The target is coiled-coil-helix-coiled-coil-helix domain-containing protein 7 from Thripinae.

Target sequence, possibly a single domain: MSAGNDQRGKSGSLLSEDVPCFKERQQSLACLDRNNYDYSKCEVAFENFKFCRQFWEQVRKHRKRLNIKPDMPGAEDRKEIFAFYKKTGKLPDFSQQAR

Starting nanobody, numbered sequentially like the target: QVQLVESGGGSVQAGGSLRLSCAASGSTSGILFTGWYRQAPGKQRELVAAITSGGNTKYADFVKGRFTISRDNAKNTVYLQMNSLKPEDTAVYYCKALSLSDDDSFEVYDYWGQGTQVTVSS

Predicted starting complex, target first:
Amino acid sequence: MSAGNDQRGKSGSLLSEDVPCFKERQQSLACLDRNNYDYSKCEVAFENFKFCRQFWEQVRKHRKRLNIKPDMPGAEDRKEIFAFYKKTGKLPDFSQQAR
Amino acid sequence: QVQLVESGGGSVQAGGSLRLSCAASGSTSGILFTGWYRQAPGKQRELVAAITSGGNTKYADFVKGRFTISRDNAKNTVYLQMNSLKPEDTAVYYCKALSLSDDDSFEVYDYWGQGTQVTVSS
């Protein structure tokens, strides 16, 4: 099974909310559009996009080491994980899910 | 690593047409947008048109309606169709790609082609 293949071959209408950091990517591209594609005026947006990708890659790697499926959490689980992170500054303890 | 090669420049009479091509090779799956820029003698480099990986396009005000940017994903090539050319369009035209790295750094990099000359005679 390869969930990633559908995202490559389709417009965003089918699977965009299942792709981590979709909103951050779109915000960065919107900034470029407003600023005539001058990246230097959009560095903050692209740093936010970079942080988002780094965050979810770390989550995926932790879950993969613990044999949790799926290793990349779905959209609803990502909302909960990020809400916990915003409150505490830390990732949830995934080890209880590894059973 | 992305390499960009422009082609399609040349000399044309006012009112004529040219099609520029920007062929991308290397690690192209991370490209966020490809843009055409130009630099006329004595002027700063300026955006002409851009196309995102999602297909959204943008045109500079001075070229809207005369030029069309498009992409052929199978060939990894972005085109700029330039119609109704004016002497003011004389410039070196550059292709640029903004791309995500394909590793865990998640950095963003610029890549430029070497440029292609467009000359429009009055």
């Amino acid at each position: 099974m390869s969930a990633g293949n559908d995202q490559r071959g389709k417009s965003g209408s089918l699977l965009s909310e299942d792709v981590p950091c979709f909103k951050e990517r779109q915000q960065s591209l919107a900034c470029l559009d407003r600023n005539n594609y001058d990246y230097s005026k959009c560095e903050v947006a692209f740093e936010n996009f970079k942080f988002c990708r780094q965050f979810w890659e770390q989550v995926r790697k932790h879950r993969k080491r613990l044999n949790i499926k799926p290793d990349m959490p779905g959209a609803e689980d990502r909302k909960e994980i990020f809400a916990f992170y915003k409150k505490t500054g830390k990732l949830p303890d995934f080890s209880q899910q590894a059973r | 690593q992305v390499q960009l090669v422009e082609s399609g420049g040349g000399s044309v009479q006012a009112g004529g047409s040219l099609r520029l091509s920007c062929a991308a090779s290397g690690s192209t799956s991370g490209i966020l947008f490809t843009g055409w820029y130009r630099q006329a003698p004595g002027k700063q480099r300026e955006l002409v048109a851009a196309i995102t990986s999602g297909g959204n396009t943008k045109y500079a005000d001075f070229v809207k309606g005369r030029f069309t940017i498009s992409r052929d994903n199978a060939k990894n090539t972005v085109y700029l169709q330039m119609n109704s050319l004016k002497p003011e369009d004389t410039a070196v035209y550059y292709c640029k790609a903004l791309s995500l790295s394909d590793d865990d750094s998640f950095e963003v990099y610029d890549y430029w082609g070497q440029g292609t000359q467009v000359t429009v005679s009055s």

None of these binders has been made or tested, and all structures and binding effects are computed predictions.

## Mutant 1: S53W+E107V

The starting nanobody is our first incumbent, the design to beat. Its S53, in CDR2, hydrogen-bonds to target R25, and its E107, in CDR3, forms a salt bridge with target K50. Is it a worse binder after S53W+E107V?

Prediction: Yes, it binds far worse. The mutant cannot be placed reliably on the target. Tryptophan is much bulkier than serine and valine has no charge, so either swap could be responsible.

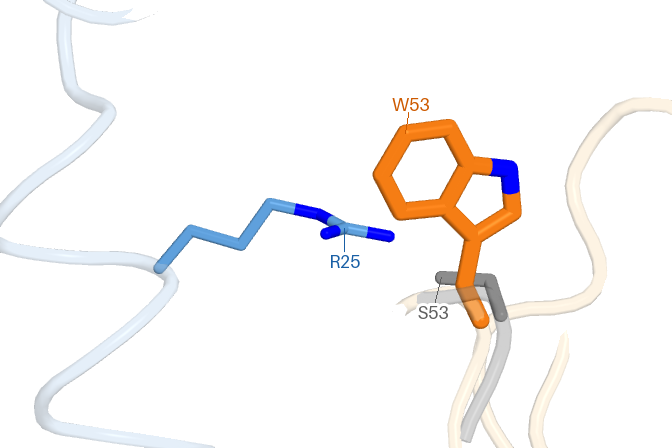
S53W near target R25, overlaid on the incumbent's pose, with the old side chain gray, the new one orange and target residues blue. Throughout, dashed lines are the polar contacts of just the one model drawn; the text follows the consensus of the predictions, so the two can differ.

## Mutant 2: F106Y+E107F

In CDR3, F106 lies against target R53, Q54 and E57, while E107 pairs with K50. Is F106Y+E107F a gain, a loss or neutral for binding?

Prediction: A large loss. No dependable binding mode emerges. Tyrosine adds only a hydroxyl, which makes the lost charge at 107 a tempting explanation, but neither swap is isolated.

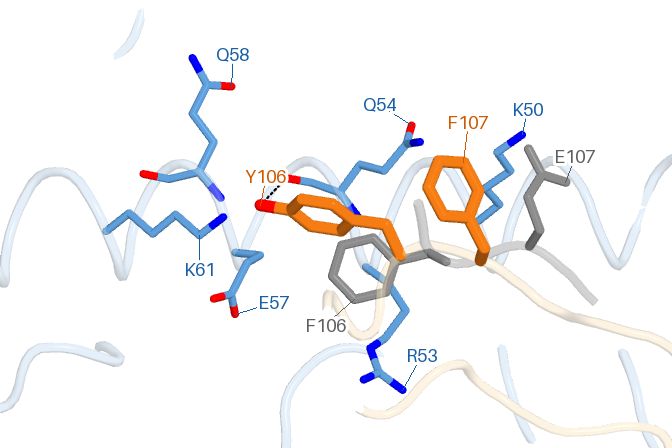
F106Y+E107F with target K50, R53, Q54, E57, Q58 and K61.

## Mutant 3: A50S

The binder's A50, in CDR2, touches target Y37. Does A50S make it a tighter or a looser binder?

Prediction: Far looser. One added hydroxyl leaves the pose uncertain. The spot beside the tyrosine ring may be too snug or too nonpolar for it.

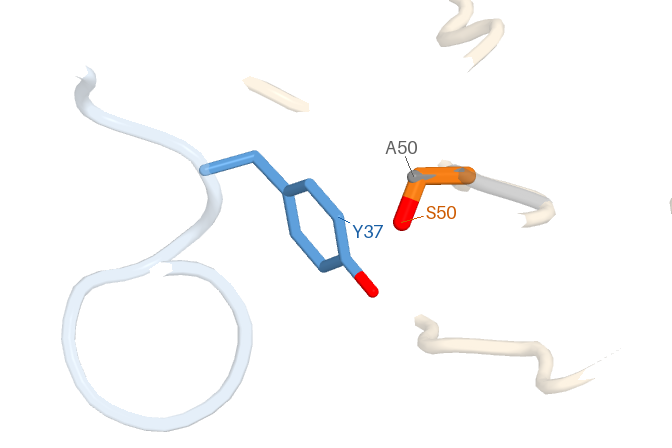
A50S and target Y37, overlaid on the incumbent's pose.

## Mutant 4: F106E

The binder's F106 rests on the target helix at R53, Q54 and E57. True or false: would F106E cost it some binding?

Prediction: True, much of the binding is lost. No convincing complex forms. Glutamate might pair with R53, but it gives up a broad ring and brings negative charge near E57.

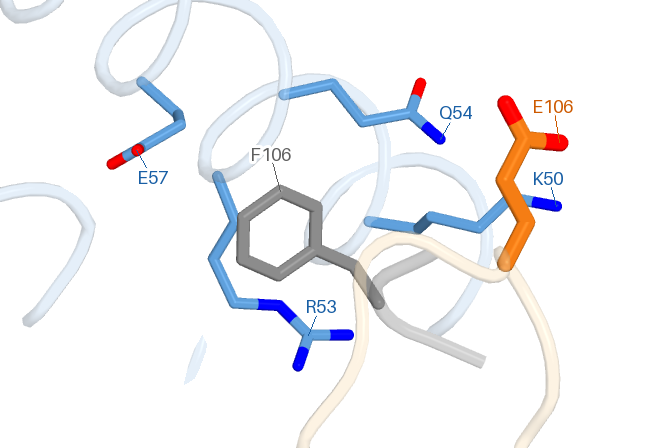
F106E with target K50, R53, Q54 and E57, overlaid on the incumbent's pose.

## Mutant 5: L32Y+L98I

The binder's L32, in CDR1, touches target F46, and its L98, in CDR3, touches Y39 and F46. Does L32Y+L98I bind worse than the incumbent?

Prediction: Yes, far worse. The binder's position becomes unclear. A larger ring at 32 or earlier branching at 98 could spoil the fit around F46.

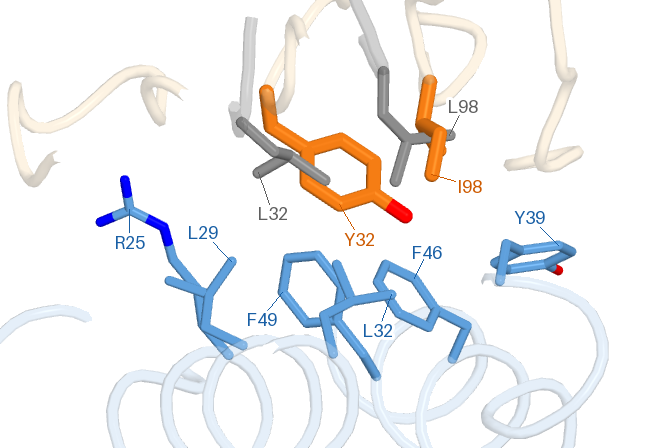
L32Y+L98I with target residues including Y39, F46 and F49.

## Mutant 6: I31L+F33I+D104I

In CDR1, I31 grazes target R25, and F33 meets target L32 and Y37. In CDR3, D104 forms a salt bridge with K61 but sits near the like-charged E57. Gain, loss or neutral for I31L+F33I+D104I?

Prediction: A large loss. No trustworthy pose is found. Removing both an aromatic ring and a salt bridge may outweigh any relief from repulsion, though the blame cannot be divided.

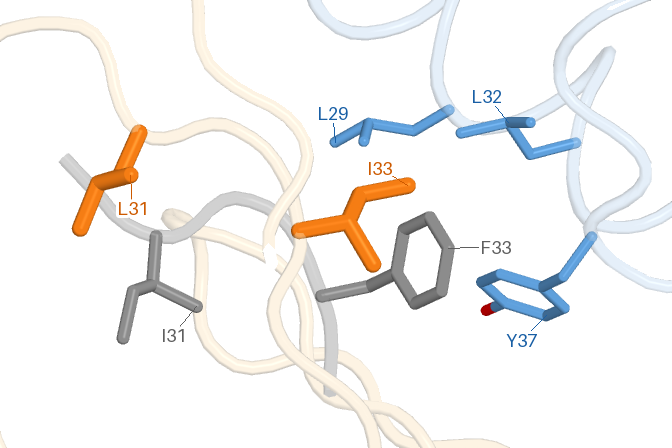
F33I and I31L with target L29, L32 and Y37.

## Mutant 7: L98S+F106L

The binder's L98 contacts target Y39 and F46, and its F106 covers R53, Q54 and E57. Is L98S+F106L tighter or looser than the incumbent?

Prediction: Much looser. The complex is poorly defined. Both swaps shrink a hydrophobic side chain, probably leaving less surface to bury.

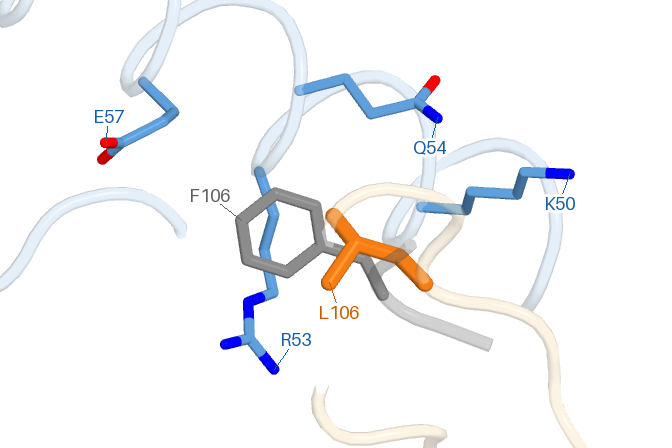
F106L with target K50, R53, Q54 and E57.

## Mutant 8: F106K

F106K puts a positive charge where the binder's ring meets target R53, Q54 and E57. True or false: does this cost binding?

Prediction: True, and heavily. The mutant has no reliable placement. Since glutamate fares just as badly, the site probably values the flat, nonpolar ring over either charge.

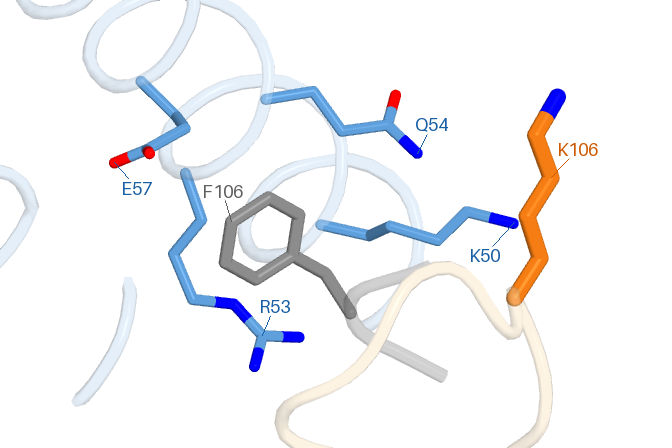
F106K with target K50, R53, Q54 and E57, overlaid on the incumbent's pose.

## Mutant 9: L98K

The binder's L98 sits against the rings of target Y39 and F46. Is the binder worse after L98K?

Prediction: Yes, far worse. No clear pose survives. Burying a charge against this aromatic patch is likely to be costly.

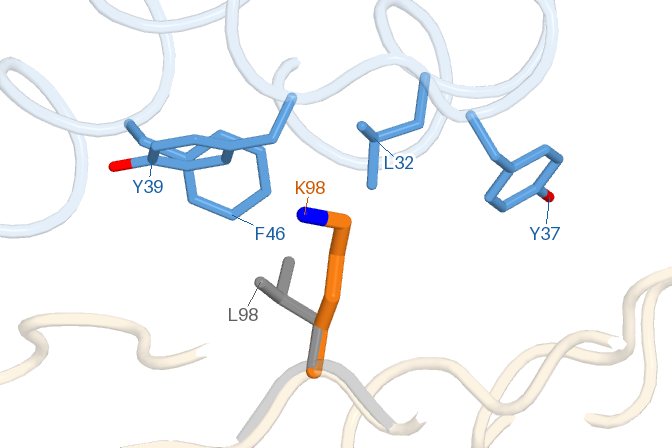
L98K with target L32, Y37, Y39 and F46, overlaid on the incumbent's pose.

## Mutant 10: D104E+D110E

In CDR3, D104 pairs with target K61 near E57, while D110 has no lasting target contact. Is D104E+D110E a gain, a loss or neutral?

Prediction: A gain, and this mutant becomes the incumbent. E104 keeps the salt bridge and now also lies along K61, though it remains near E57. E110 reaches Y39, and the binder's K96 gains a hydrogen bond to the backbone of target Y37. Extra reach with unchanged charge plausibly helps, but the swaps cannot be credited separately.

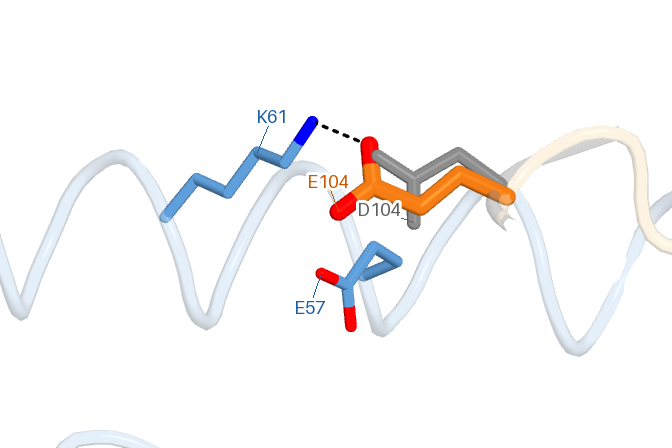
D104E with target E57 and K61.

## Mutant 11: F33Q+F106D

The binder's F33 rests against target L32 and Y37, and its F106 against R53, Q54 and E57. Is F33Q+F106D tighter or looser than the new incumbent?

Prediction: Far looser. The binding mode is unresolved. Both rings give way to polar groups, and the earlier charged swaps at 106 suggest that F106D alone could be enough.

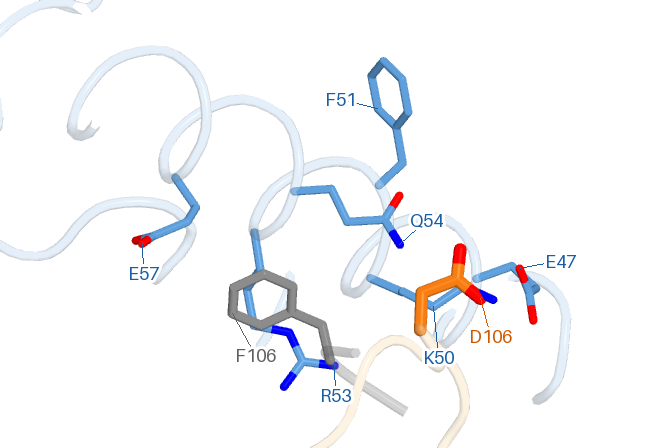
F106D with target residues including K50, R53, Q54 and E57, overlaid on the incumbent's pose.

## Mutant 12: K58H+K96R+L100I

K58, in CDR2, hydrogen-bonds to the backbone of target D33 and lies against D33, N36 and Y37. In CDR3, K96 bonds to the backbone of target Y37, and L100 touches F49. True or false: does K58H+K96R+L100I cost binding?

Prediction: True, binding is weaker. H58 hydrogen-bonds to D33 and N36 and touches Y37, R96 keeps the backbone bond, and I100 still meets F49. The pose shifts, but these contacts do not readily explain the loss.

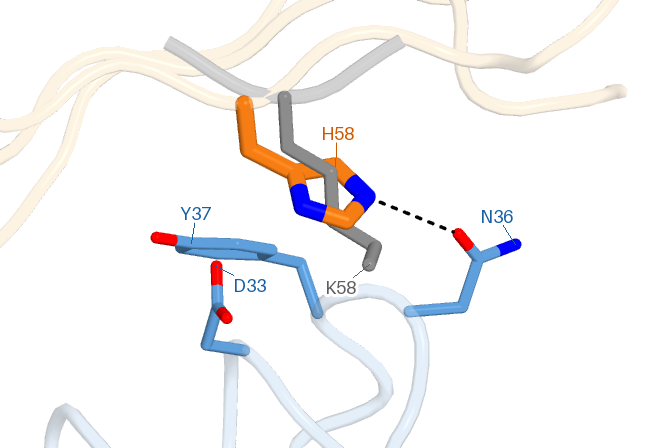
K58H with target D33, N36 and Y37.

## Mutant 13: F106G+E107D

The binder's F106 lies over target R53, Q54 and E57, and its E107 pairs with K50. Does F106G+E107D bind worse than the incumbent?

Prediction: Yes, far worse. No credible pose emerges. Glycine removes the ring and may loosen the loop, so we cannot tell whether the shorter acid at 107 would be tolerated alone.

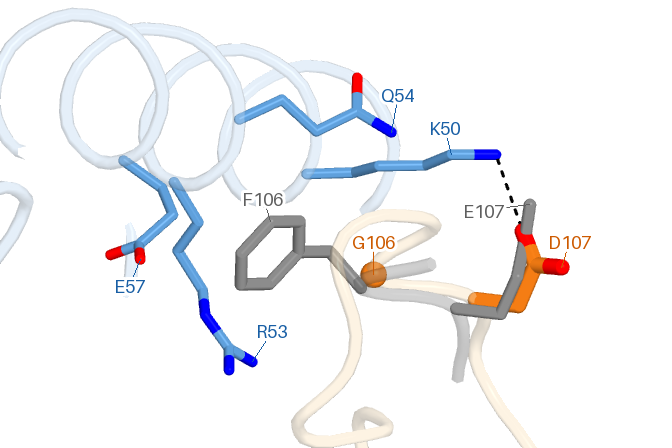
F106G+E107D with target K50, R53, Q54 and E57.

## Mutant 14: V108A

In the incumbent's CDR3, V108 touches target Y39 and F46. Gain, loss or neutral for V108A?

Prediction: A gain, so V108A is carried forward. A108 keeps the Y39 contact but loses F46, while the binder's L32 picks up target L29. Removing valine's branch next to the backbone may let the loops settle better, though the contacts alone do not establish why.

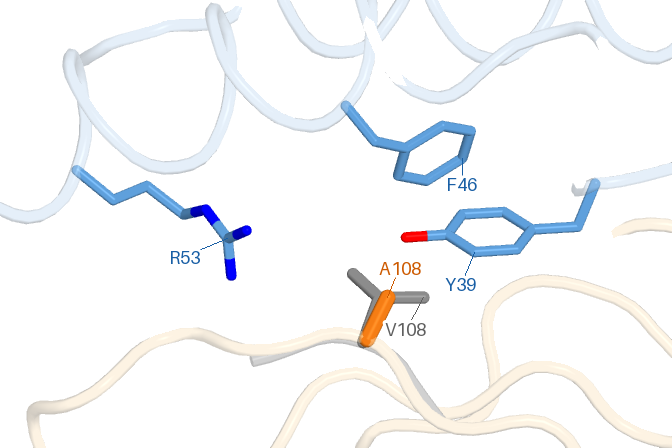
V108A with target Y39, F46 and R53.

## Mutant 15: K96L

The binder's K96 donates a hydrogen bond to the backbone of target Y37. Is K96L a tighter or a looser binder?

Prediction: Far looser. L96 touches Y39 but cannot make that bond. The binder also loses the bond from K58 to D33 and the contact of A108 with Y39. Its backbone bond to R53 moves from F106 to S101, F106 gains contact with K50, and E110 bonds to Y39. These additions evidently do not compensate, suggesting that K96 anchors the arrangement.

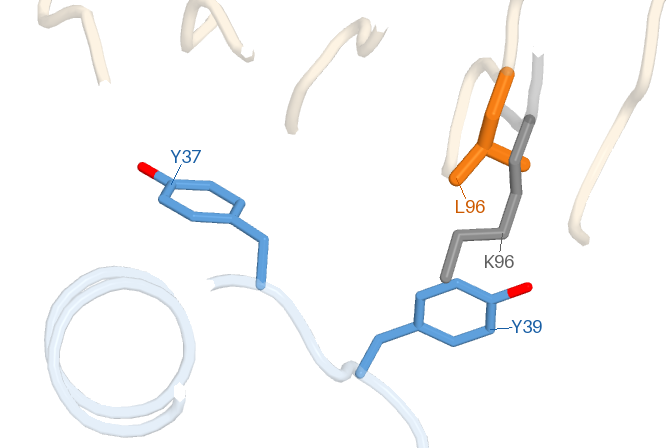
K96L with target Y37 and Y39.

## Mutant 16: L32F+F33I+L98V

The binder's L32 touches target L29 and F46, its F33 touches target L32 and Y37, and its L98 touches Y39 and F46. True or false: does L32F+F33I+L98V cost binding?

Prediction: True, a great deal. The pose is again uncertain. All three side chains stay hydrophobic, which suggests that shape matters on this patch too.

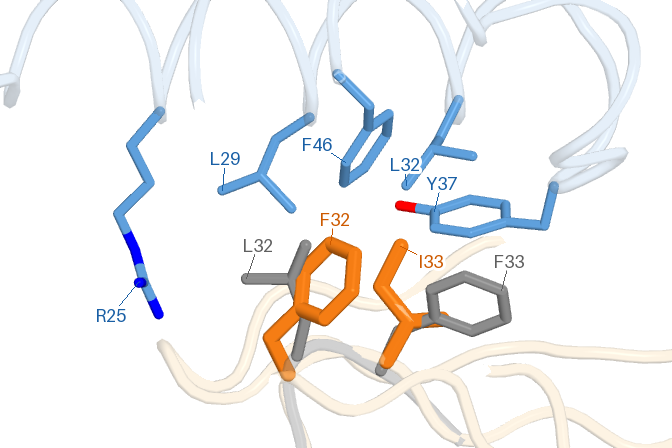
L32F and F33I with target residues including L29, L32, Y37 and F46, overlaid on the incumbent's pose.

## Mutant 17: N56R

N56, in CDR2, makes no consistent contact with the target. Is the binder worse after N56R?

Prediction: No, it binds about the same, and the incumbent stays. R56 also fails to engage the target, which probably explains the tolerance. The binder's K58 adds a hydrogen bond to N36 without evident benefit.

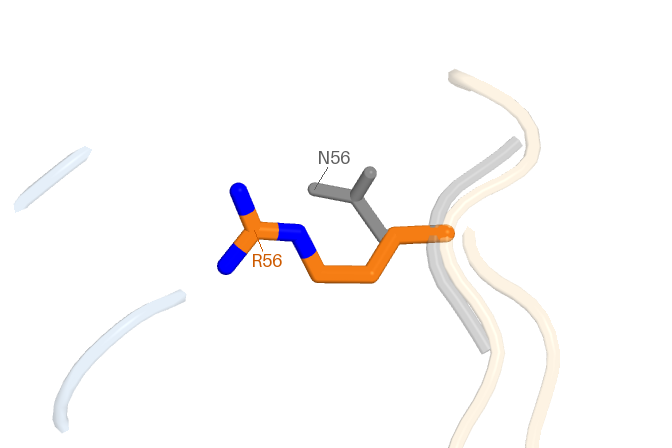
N56R, with no target residue near enough to be drawn.

## Mutant 18: L32I+L100Q+A108L

The incumbent's L32 touches target L29 and F46, its L100 lies against F49 and R53, and its A108 meets Y39. Is L32I+L100Q+A108L a gain, a loss or neutral?

Prediction: A gain, and all three swaps join the incumbent. Q100 keeps both neighbors and adds a hydrogen bond to R53, while L108 reaches F46 as well as Y39. I32 only brushes L29 and F46, and the backbone of F106 loses its bond to R53. The new bond and the wider coverage at 108 may outweigh these losses, but this mutant cannot separate them.

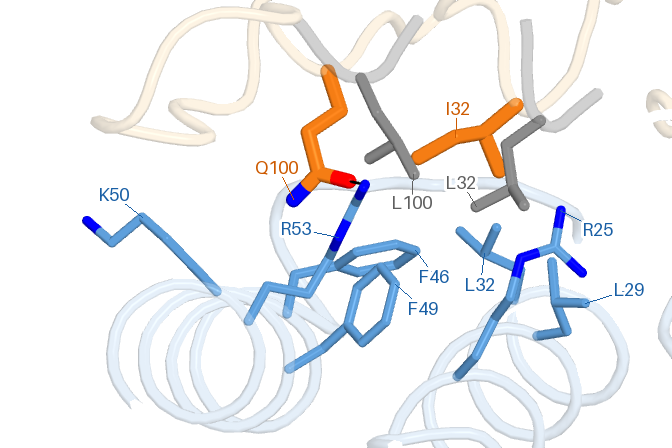
L100Q and L32I with target residues including L29, F46, F49 and R53.

## Mutant 19: Q100L

The binder's Q100 lies against target F49 and R53 and hydrogen-bonds to R53. Does restoring leucine with Q100L make it tighter or looser?

Prediction: Looser. L100 keeps F49 but loses both the contact and the bond with R53. This isolates glutamine's benefit, which likely comes from combining a short nonpolar stem with an amide that can engage arginine.

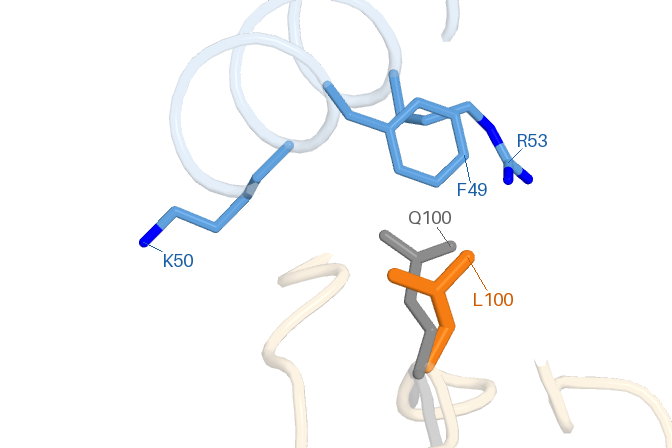
Q100L with target F49, K50 and R53.

## What this target wants

The best design is mutant 18, which carries L32I+L100Q+D104E+V108L+D110E relative to the start and is predicted to bind far better.

Final sequence: QVQLVESGGGSVQAGGSLRLSCAASGSTSGIIFTGWYRQAPGKQRELVAAITSGGNTKYADFVKGRFTISRDNAKNTVYLQMNSLKPEDTAVYYCKALSQSDDESFELYEYWGQGTQVTVSS

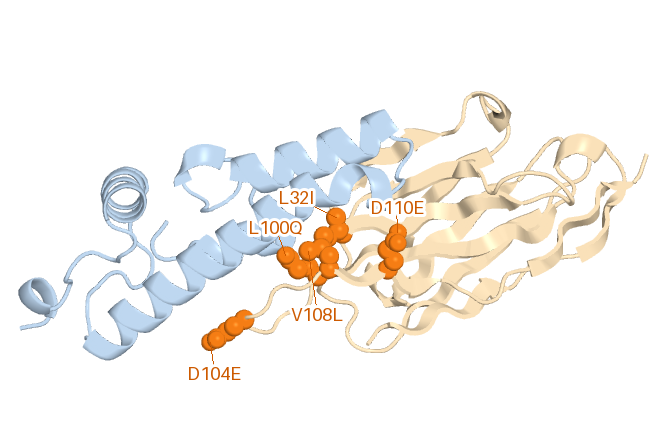
The final complex, with the target pale blue, the binder pale orange and side chains that differ from the start as orange spheres.

Around target Y37, the predictions favor a small, nonpolar residue at binder position 50 and a hydrogen-bond donor at 96, where lysine serves well. The binder's F33, T52 and K58 also surround this tyrosine, and its framework Y37 bonds to the target backbone there, though none of these is varied alone.

For target Y39 and F46, they favor leucine at binder positions 98 and 108, with E110 alongside Y39. Alanine at 108 also outperforms valine, so size alone is a poor guide.

Along the target helix from F49 to K61, they favor glutamine at binder position 100 to bond with R53, and phenylalanine at 106 to cover R53, Q54 and E57. Glutamates at 104 and 107 pair with K61 and K50, and S53 bonds to R25 on another helix, although their individual worth is not isolated.

The predictions argue most clearly against a charge at binder position 98 or 106, serine at 50, and leucine at 96 or 100. Every mutant that alters F33, L98, F106 or E107 is predicted to bind far worse, often with other swaps present, so the safest course is to keep those residues and refine the contacts around them.